The target is OLC1v1028073C3, from Pentapetalae.

Target sequence: MGANVSTWQEPNGSSLPPSQKKPQVIAFHSSAKWKVHFEALKQTSKLIVIDFTASWCGPCRYIEPAIYEFAAKYTDVEFVKIDVDELEDVAEEFGVQAMPTFILIKQGKQLDKIVGAKKEELQKKIEKHRV

Starting nanobody, numbered sequentially along its chain: EVQLVESGGGLVQPGGSLTLSCAASGSTSRIKAYAWYRQAPGKKRELVAGITRGGNTYYMDSVKGRFTISRDNAKNSVYLQMNSLRAEDTAVYYCAAYLEKPPGSDEKKSYWGQGTLVTVSS

In silico complex, binder last:
Amino acid sequence: MGANVSTWQEPNGSSLPPSQKKPQVIAFHSSAKWKVHFEALKQTSKLIVIDFTASWCGPCRYIEPAIYEFAAKYTDVEFVKIDVDELEDVAEEFGVQAMPTFILIKQGKQLDKIVGAKKEELQKKIEKHRV
Amino acid sequence: EVQLVESGGGLVQPGGSLTLSCAASGSTSRIKAYAWYRQAPGKKRELVAGITRGGNTYYMDSVKGRFTISRDNAKNSVYLQMNSLRAEDTAVYYCAAYLEKPPGSDEKKSYWGQGTLVTVSS
């Protein structure tokens, strides 16, 4: 049993049930933990896709399956979920004004922003920036 | 439990303005966010705007710059100021309140009003 306190952690077991994998989309519930994670990712060349979401956002629920599909497909990309009601300060820092909003960042620099449940546009931007 | 009562709907000409109000009563201290939804005839209900406890606001693209959501926590009320109204804004508008989960309680709960009709017609 692994004891990791940062995010989803599972023992390295190749026999996991088909639907039970390490979380492909990392949810943050603490601004402090988010900031530590975000600063660490700035030291990498990894593309980060931040999904700003809320429980009151119907379109956010509609696009969510696609986000998990992308996370499974683009394993070189870090997918993160932030609930704007929980982490209001983070949402404000990123200037989020519509739901859902996806912000694409590499090495601390914002590369793109997609506003709305626009699956095809989001996928195209991920493909563009992951290289 | 939370009860929501919308008011302010009516008939207005294109280019006109309306203010919708939604008064919340009951266990309102747990409300973390309000949202306005609308449903036009034959269409699915769609999110219009949302506002968090801290006052951060969010809008769908088609209403951004024309609609303003606001809240008055002392009155447990949320408002939707609608300016530059268009025929496509015709819909029943619903107020929704979203509650924090208490420790050890059920899943997230939301409460909805009965709706108020906005008709934009010349």
């Amino acid at each position: 049993m692994g004891a990791n306190v940062s995010t989803w952690q599972e023992p390295n077991g190749s026999s996991l049930p088909p639907s039970q994998k390490k979380p492909q989309v990392i949810a943050f519930h603490s601004s402090a933990k988010w900031k530590v994670h975000f600063e660490a990712l700035k030291q990498t060349s990894k593309l980060i896709v931040i999904d700003f979401t809320a429980s009151w956002c119907g379109p956010c629920r509609y696009i969510e399956p696609a986000i998990y599909e992308f996370a499974a497909k683009y394993t070189d990309v870090e997918f993160v979920k932030i609930d704007v009601d929980e982490l209001e300060d983070v949402a404000e820092e990123f200037g989020v004004q519509a739901m859902p909003t996806f912000i694409l960042i590499k090495q601390g620099k914002q590369l793109d922003k997609i506003v709305g449940a626009k699956k095809e546009e989001l996928q195209k931007k991920i493909e563009k920036h992951r290289v | 439990e939370v009860q929501l009562v919308e008011s302010g709907g009516g008939l207005v000409q294109p280019g006109g303005s309306l203010t919708l109000s939604c008064a919340a009563s009951g266990s309102t201290s747990r409300i973390k966010a309000y949202a306005w939804y609308r449903q036009a005839p034959g269409k699915k209900r769609e999110l219009v705007a949302g506002i968090t406890r801290g006052g951060n606001t969010y809008y769908m693209d088609s209403v951004k710059g024309r609609f303003t959501i606001s809240r008055d926590n002392a009155k447990n009320s949320v408002y939707l100021q609608m300016n530059s109204l268009r025929a496509e804004d015709t819909a029943v508008y619903y107020c929704a309140a979203y509650l924090e989960k208490p420790p050890g309680s059920d899943e997230k709960k939301s409460y909805w009003g009965q709706g108020t009709l906005v008709t934009v017609s010349s």

All structures and binding effects described here come from computational predictions, and none has been measured.

The first mutant, G50A/N56Y in CDR2, is predicted to bind worse than the starting nanobody. In the starting complex, binder G50 just reaches target W56, and binder N56 hydrogen-bonds to the backbone of target E88. The mutant cannot be placed reliably on the target, so its contacts are unknown. Both substitutions add bulk and either could be responsible. The starting design remains the parent sequence, on which the next mutant is built.

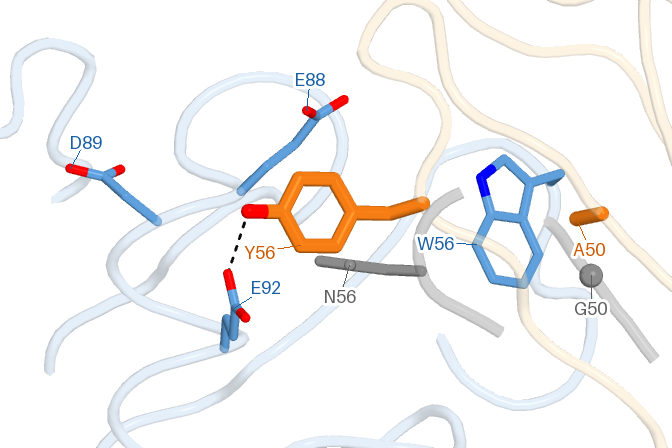
G50A/N56Y is shown near target W56, E88, D89 and E92, with old side chains in gray, new ones in orange and target residues in blue. In every panel, a dashed line is a polar contact in that particular model; the discussion ignores those that don't recur across predictions.

With T57A/K108E, predicted binding is improved. Binder position 57, in CDR2, only grazes target Q97 as either threonine or alanine. In CDR3, K108 rests against target S55, whereas E108 makes only marginal contact with it. Elsewhere, binder T52, N56 and M60 gain packing against target V84, E92 and P59, respectively, while binder A33 loses its packing with target W56 and binder Y98 with target S55. The benefit may come from this resettling or from the charge reversal, and neither substitution can be credited alone. Both enter the parent sequence.

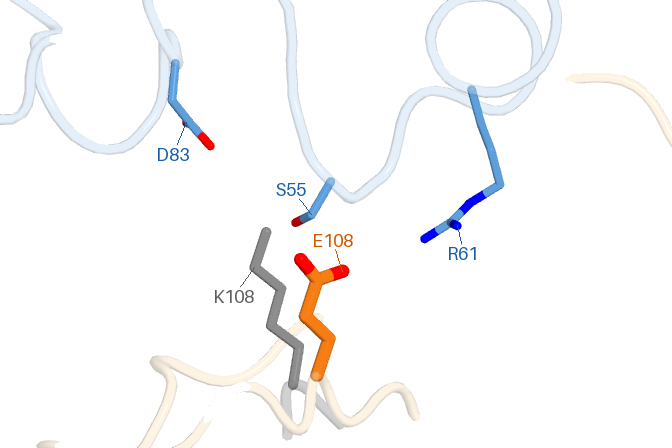
K108E is shown with target S55, R61 and D83.

Y58F/Y98F is a poorer predicted binder than the new parent sequence. Each substitution removes a hydroxyl and keeps the ring. In CDR2, F58 covers the same patch as the tyrosine, formed by target W56, V84, V96, Q97, A98 and M99, and in CDR3, F98 still lies against target W56. Binder A33 regains target W56 and binder E108 hydrogen-bonds to target S55, but packing is lost between binder L47 and target P59 and between binder N56 and target E92. These mixed changes do not explain the result, though at least one hydroxyl appears useful. Both tyrosines stay.

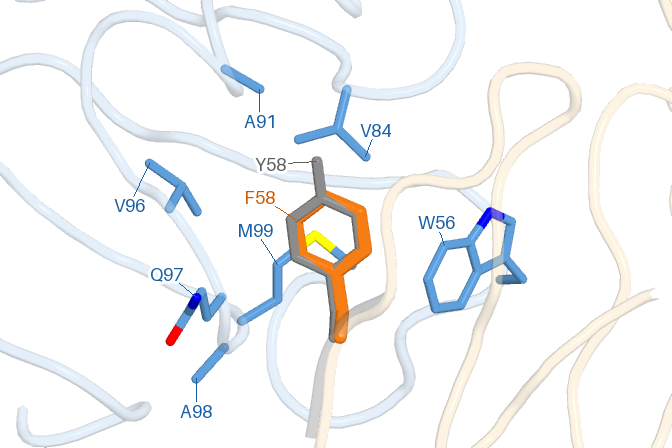
Y58F is shown among target W56, V84, A91 and V96 through M99.

Y98F/E108V, both in CDR3, is predicted to impair binding. The ring at binder position 98 keeps its contact with target W56. Where E108 only brushes target S55, V108 sits against it and also forms a backbone-to-backbone hydrogen bond with target W8. The nanobody shifts on the target, however, so these added contacts may belong to a less favorable overall arrangement. Neither substitution is kept.

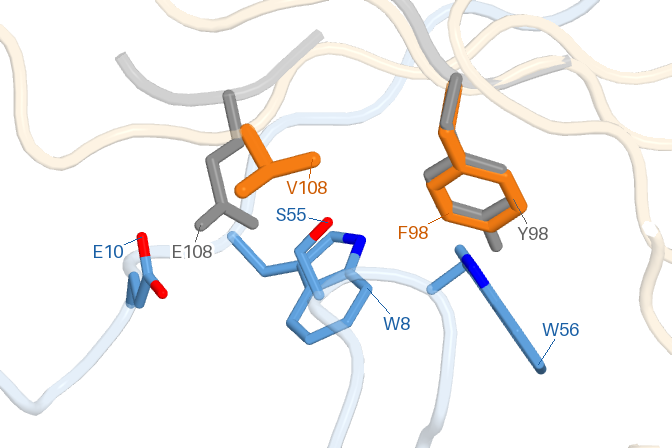
Y98F/E108V is shown with target W8, E10, S55 and W56, with the old binder superimposed on the new pose.

Predicted binding is reduced by the CDR2 pair G54Y/Y59R. In the parent sequence, both positions work through the main chain: G54 hydrogen-bonds to target E88, and Y59 to the backbone of target Q97. Both bonds disappear, leaving Y54 leaning on target E88 and R59 in faint contact with target Q97 and A98. Packing is traded elsewhere, and binder N56 gains a hydrogen bond to target E88, but this apparently does not make up for the lost backbone bonds. The parent sequence stands.

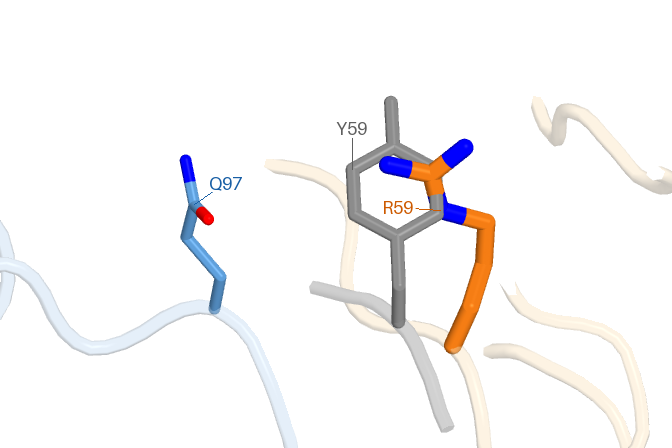
Y59R is shown beside target Q97.

The single substitution G50K is predicted to bind far worse. Binder G50 lies at the edge of contact with target W56, and with lysine there, no dependable complex emerges. A likely reason is that glycine leaves room for the target's large indole ring, whereas a long, charged side chain would crowd it. That reading also fits the earlier mutant containing G50A, and glycine is retained.

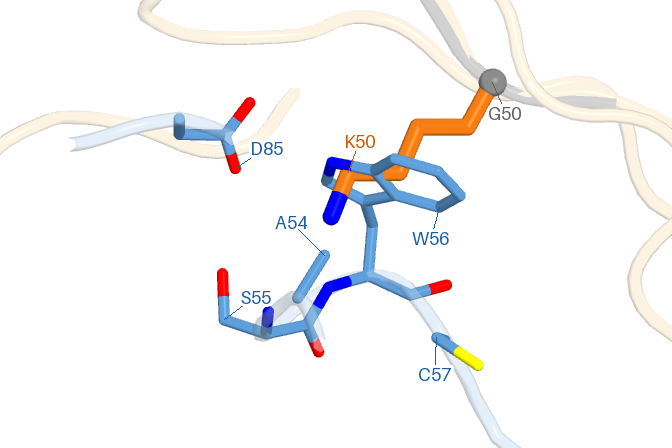
G50K is overlaid on the earlier design's pose, near target A54, S55, W56, C57 and D85.

A35V/R53K is predicted to bind better than the parent sequence. In CDR1, A35 has only a glancing contact with target W56, while the branched, nonpolar V35 packs against it. In CDR2, position 53 stays positively charged and at the fringe of target E88. Binder K32 gains a salt bridge with target D85, binder A33 regains target W56, and binder E108 hydrogen-bonds to target S55, although binder L47 and N56 lose their packing with target P59 and E92, respectively. A snugger fit around the tryptophan is a plausible explanation, but valine is not tested alone. Both substitutions are carried forward.

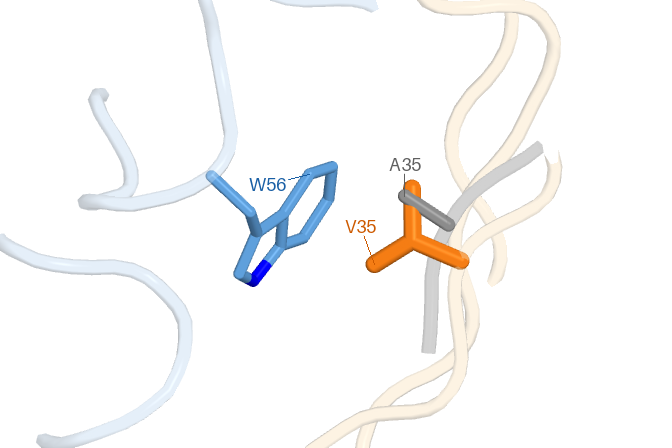
A35V is shown next to target W56.

T52R, in CDR2, greatly reduces predicted binding. Binder T52 nestles against target V84, D85 and E88 and hydrogen-bonds to E88, while the arginine mutant has no trustworthy placement. Threonine offers a methyl group and a hydroxyl close to the backbone, which suits a tight site with both nonpolar and acidic neighbors. Arginine complements the acidic residues in charge but is probably too long for the space. T52 stays.

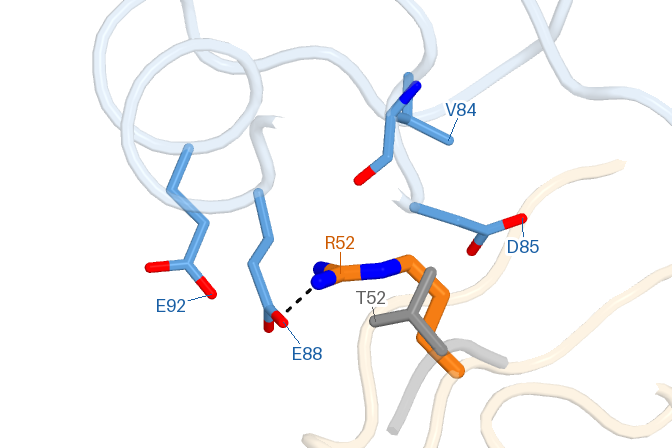
T52R is shown with target V84, D85, E88 and E92.

N56R/Y98F makes a much poorer predicted binder. Binder R56 lies along target E88 and E92 without the hydrogen bond that asparagine makes to the E88 backbone, and binder F98 keeps its contact with target W56. The salt bridge from binder K32 to target D85 is lost, as is the packing of binder T52 against target V84 and D85. Framework residues gain contacts, Y37 with the backbone of target G58, L47 with target P59 and K64 with target Q97, but these seem unable to offset the losses around the acidic residues. The mutant is set aside.

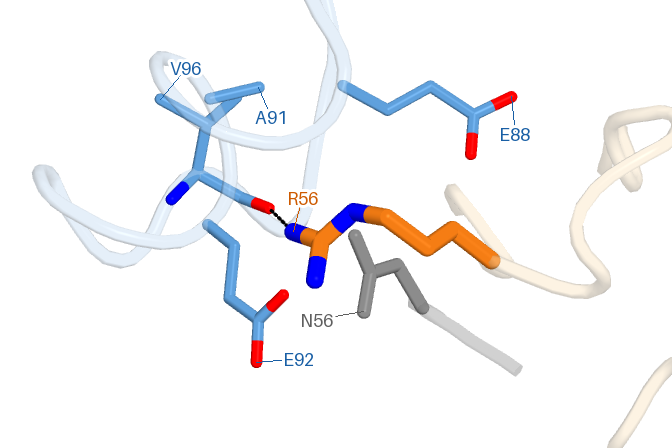
N56R is shown with target E88, A91, E92 and V96.

The adjacent CDR2 substitutions K53T/G54Q are predicted to impair binding severely. In the parent sequence, K53 scarcely contacts target E88, while the G54 backbone hydrogen-bonds to it. The mutant's position on the target is too uncertain to assign contacts. Glycine may permit a loop shape that presents this bond, in keeping with its loss in the mutant containing G54Y, but removing a positive charge near a glutamate could also contribute. K53 and G54 are both kept.

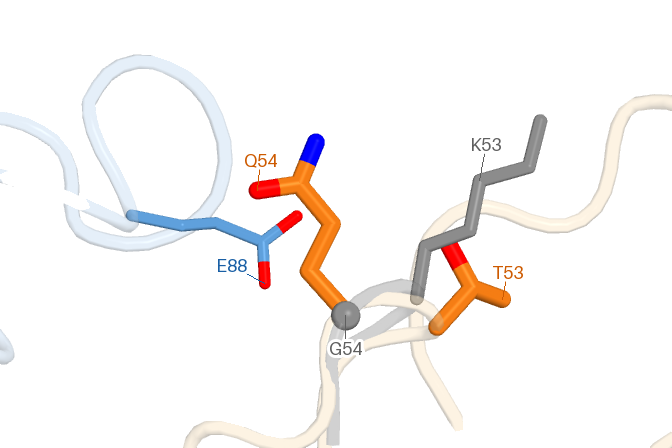
K53T/G54Q is superimposed on the earlier design's pose, beside target E88.

For K32H/Y59S, predicted binding is sharply reduced. Binder K32, in CDR1, hydrogen-bonds to target S55 and meets target D85 through both packing and a salt bridge, while binder Y59 pairs its backbone with that of target Q97. No reliable bound arrangement is found for the mutant. Histidine is shorter than lysine and mostly uncharged at neutral pH, so it would probably give up the salt bridge, although an effect of serine cannot be separated out. The parent sequence is retained.

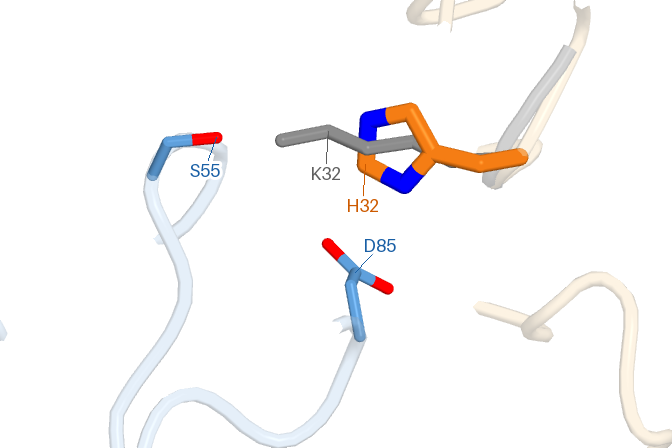
K32H is laid over the earlier design's pose, with target S55 and D85.

N56S/Y59K is predicted to bind worse than the parent sequence. Binder S56 hydrogen-bonds to target E92, replacing the bond from asparagine to the backbone of target E88. Binder K59 preserves the main-chain bond to target Q97, which therefore does not require tyrosine. The exchange of partners at binder position 56 is the visible difference and may be the cost, though lysine could carry a penalty of its own. Neither substitution is adopted.

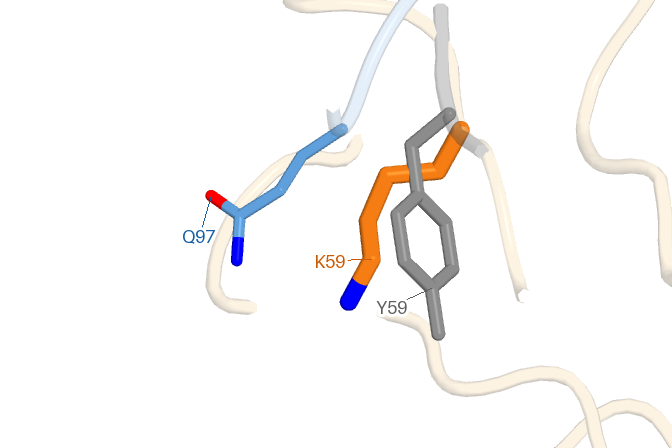
Y59K is shown beside target Q97.

Combining Y58F/Y98P gives a far poorer predicted binder. Both parent tyrosines contact target W56, and binder Y58 also spans target V84 and the loop from V96 to M99. The mutant yields no credible complex. Because F58 preserves this packing in Y58F/Y98F, proline is the likelier source of the large drop: it removes an aromatic ring and constrains the CDR3 backbone. This pair does not isolate its effect, and both tyrosines remain.

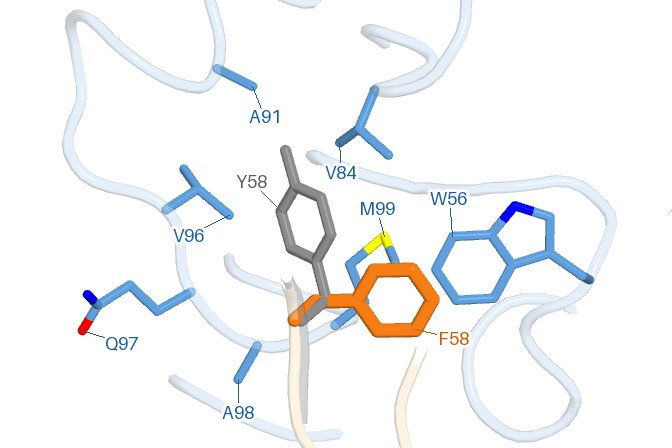
Y58F is overlaid on the earlier design's pose, among target W56, V84, A91 and V96 through M99.

N56Y/Y58F strongly reduces predicted binding. These nearby CDR2 residues normally supply the hydrogen bond to the backbone of target E88 and the broad aromatic contact beside target W56. As with G50A/N56Y, the complex cannot be modelled with confidence. The shared substitution suggests that tyrosine fits poorly where the small amide sits, although a second change is present in each case. The parent sequence stays as it is.

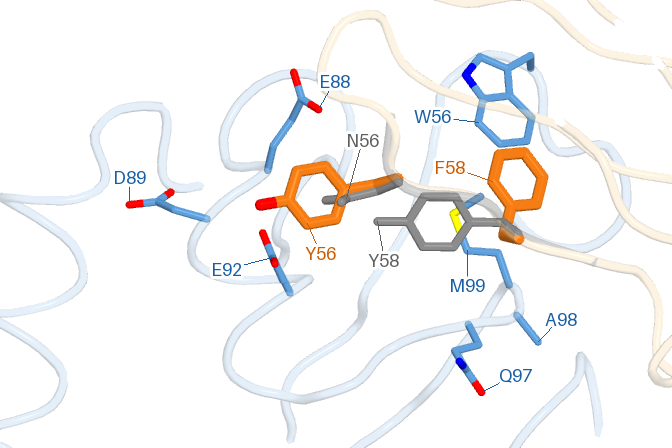
N56Y/Y58F is placed on the earlier design's pose, with target W56, E88, D89, E92 and Q97 through M99.

The mutant N56K/Y98M is predicted to bind much worse. It replaces the amide that bonds to the backbone of target E88 and a ring that lies against target W56, in each case with a flexible chain. How it would sit on the target is unresolved. Either the loss of a short, directional hydrogen bond or the loss of a flat packing surface could account for the result, and neither substitution goes forward.

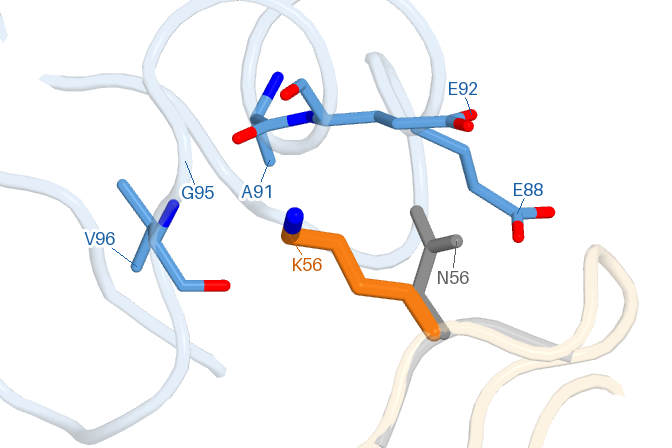
N56K is superimposed on the earlier design's pose, near target E88, A91, E92, G95 and V96.

On its own, N56R is predicted to impair binding greatly. Binder R56 rests against target E92, and the hydrogen bond to the backbone of target E88 is gone. Binder T52 also loses its packing with target V84, D85 and E88. Arginine is thus sufficient for a large loss without Y98F. The longer side chain probably holds this part of CDR2 away from the surface, despite a charge that suits the nearby glutamates. Asparagine is kept.

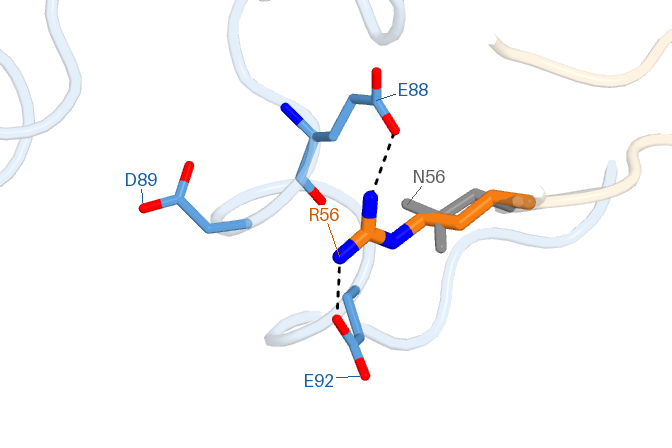
N56R is shown with target E88, D89 and E92.

Y59L, in CDR2, is predicted to improve binding. Leucine makes the same backbone-to-backbone hydrogen bond with target Q97 as tyrosine, so the contacts do not explain the gain. The smaller nonpolar side chain may support the local conformation of the binder, but that is conjecture. L59 joins the parent sequence.

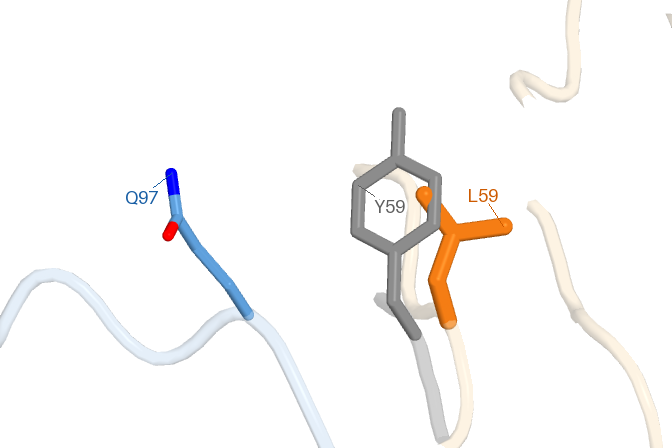
Y59L is shown beside target Q97.

The best design overall carries A35V/R53K/T57A/Y59L/K108E and is predicted to bind far better than the starting nanobody.

Its sequence is: EVQLVESGGGLVQPGGSLTLSCAASGSTSRIKAYVWYRQAPGKKRELVAGITKGGNAYLMDSVKGRFTISRDNAKNSVYLQMNSLRAEDTAVYYCAAYLEKPPGSDEEKSYWGQGTLVTVSS

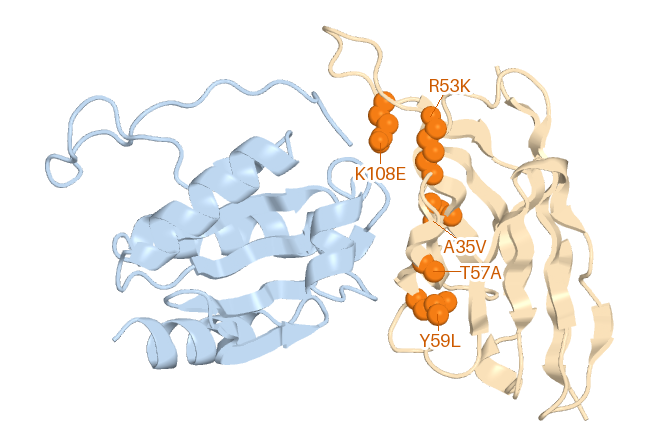
The whole final complex is shown with the target in pale blue, the binder in pale orange and the side chains that differ from the start as orange spheres.

The predictions favor a binder that surrounds target W56 with nonpolar and aromatic side chains. Binder A33, V35, L47, Y58 and Y98 provide that surface, Y37 hydrogen-bonds to the tryptophan's backbone, and G50 appears to leave it room. Tyrosine is the preferred residue among those tried at binder positions 58 and 98. Along the target's V96 to M99 loop, binder Y58 and M60 supply the packing and position 59 supplies a backbone hydrogen bond, with leucine favored there over tyrosine.

At the target's acidic patch, the predictions favor compact residues that form hydrogen bonds: binder T52, G54 and N56 all engage target E88. Positive charge has a place at binder K32, which pairs with target D85 and, together with binder E108, hydrogen-bonds to target S55. The changes to avoid are long basic side chains at binder positions 50, 52 and 56, even where the target's charge seems to invite them. On the weaker evidence of paired substitutions, it is also best to avoid enlarging binder G54, replacing K32 or removing the ring of Y98.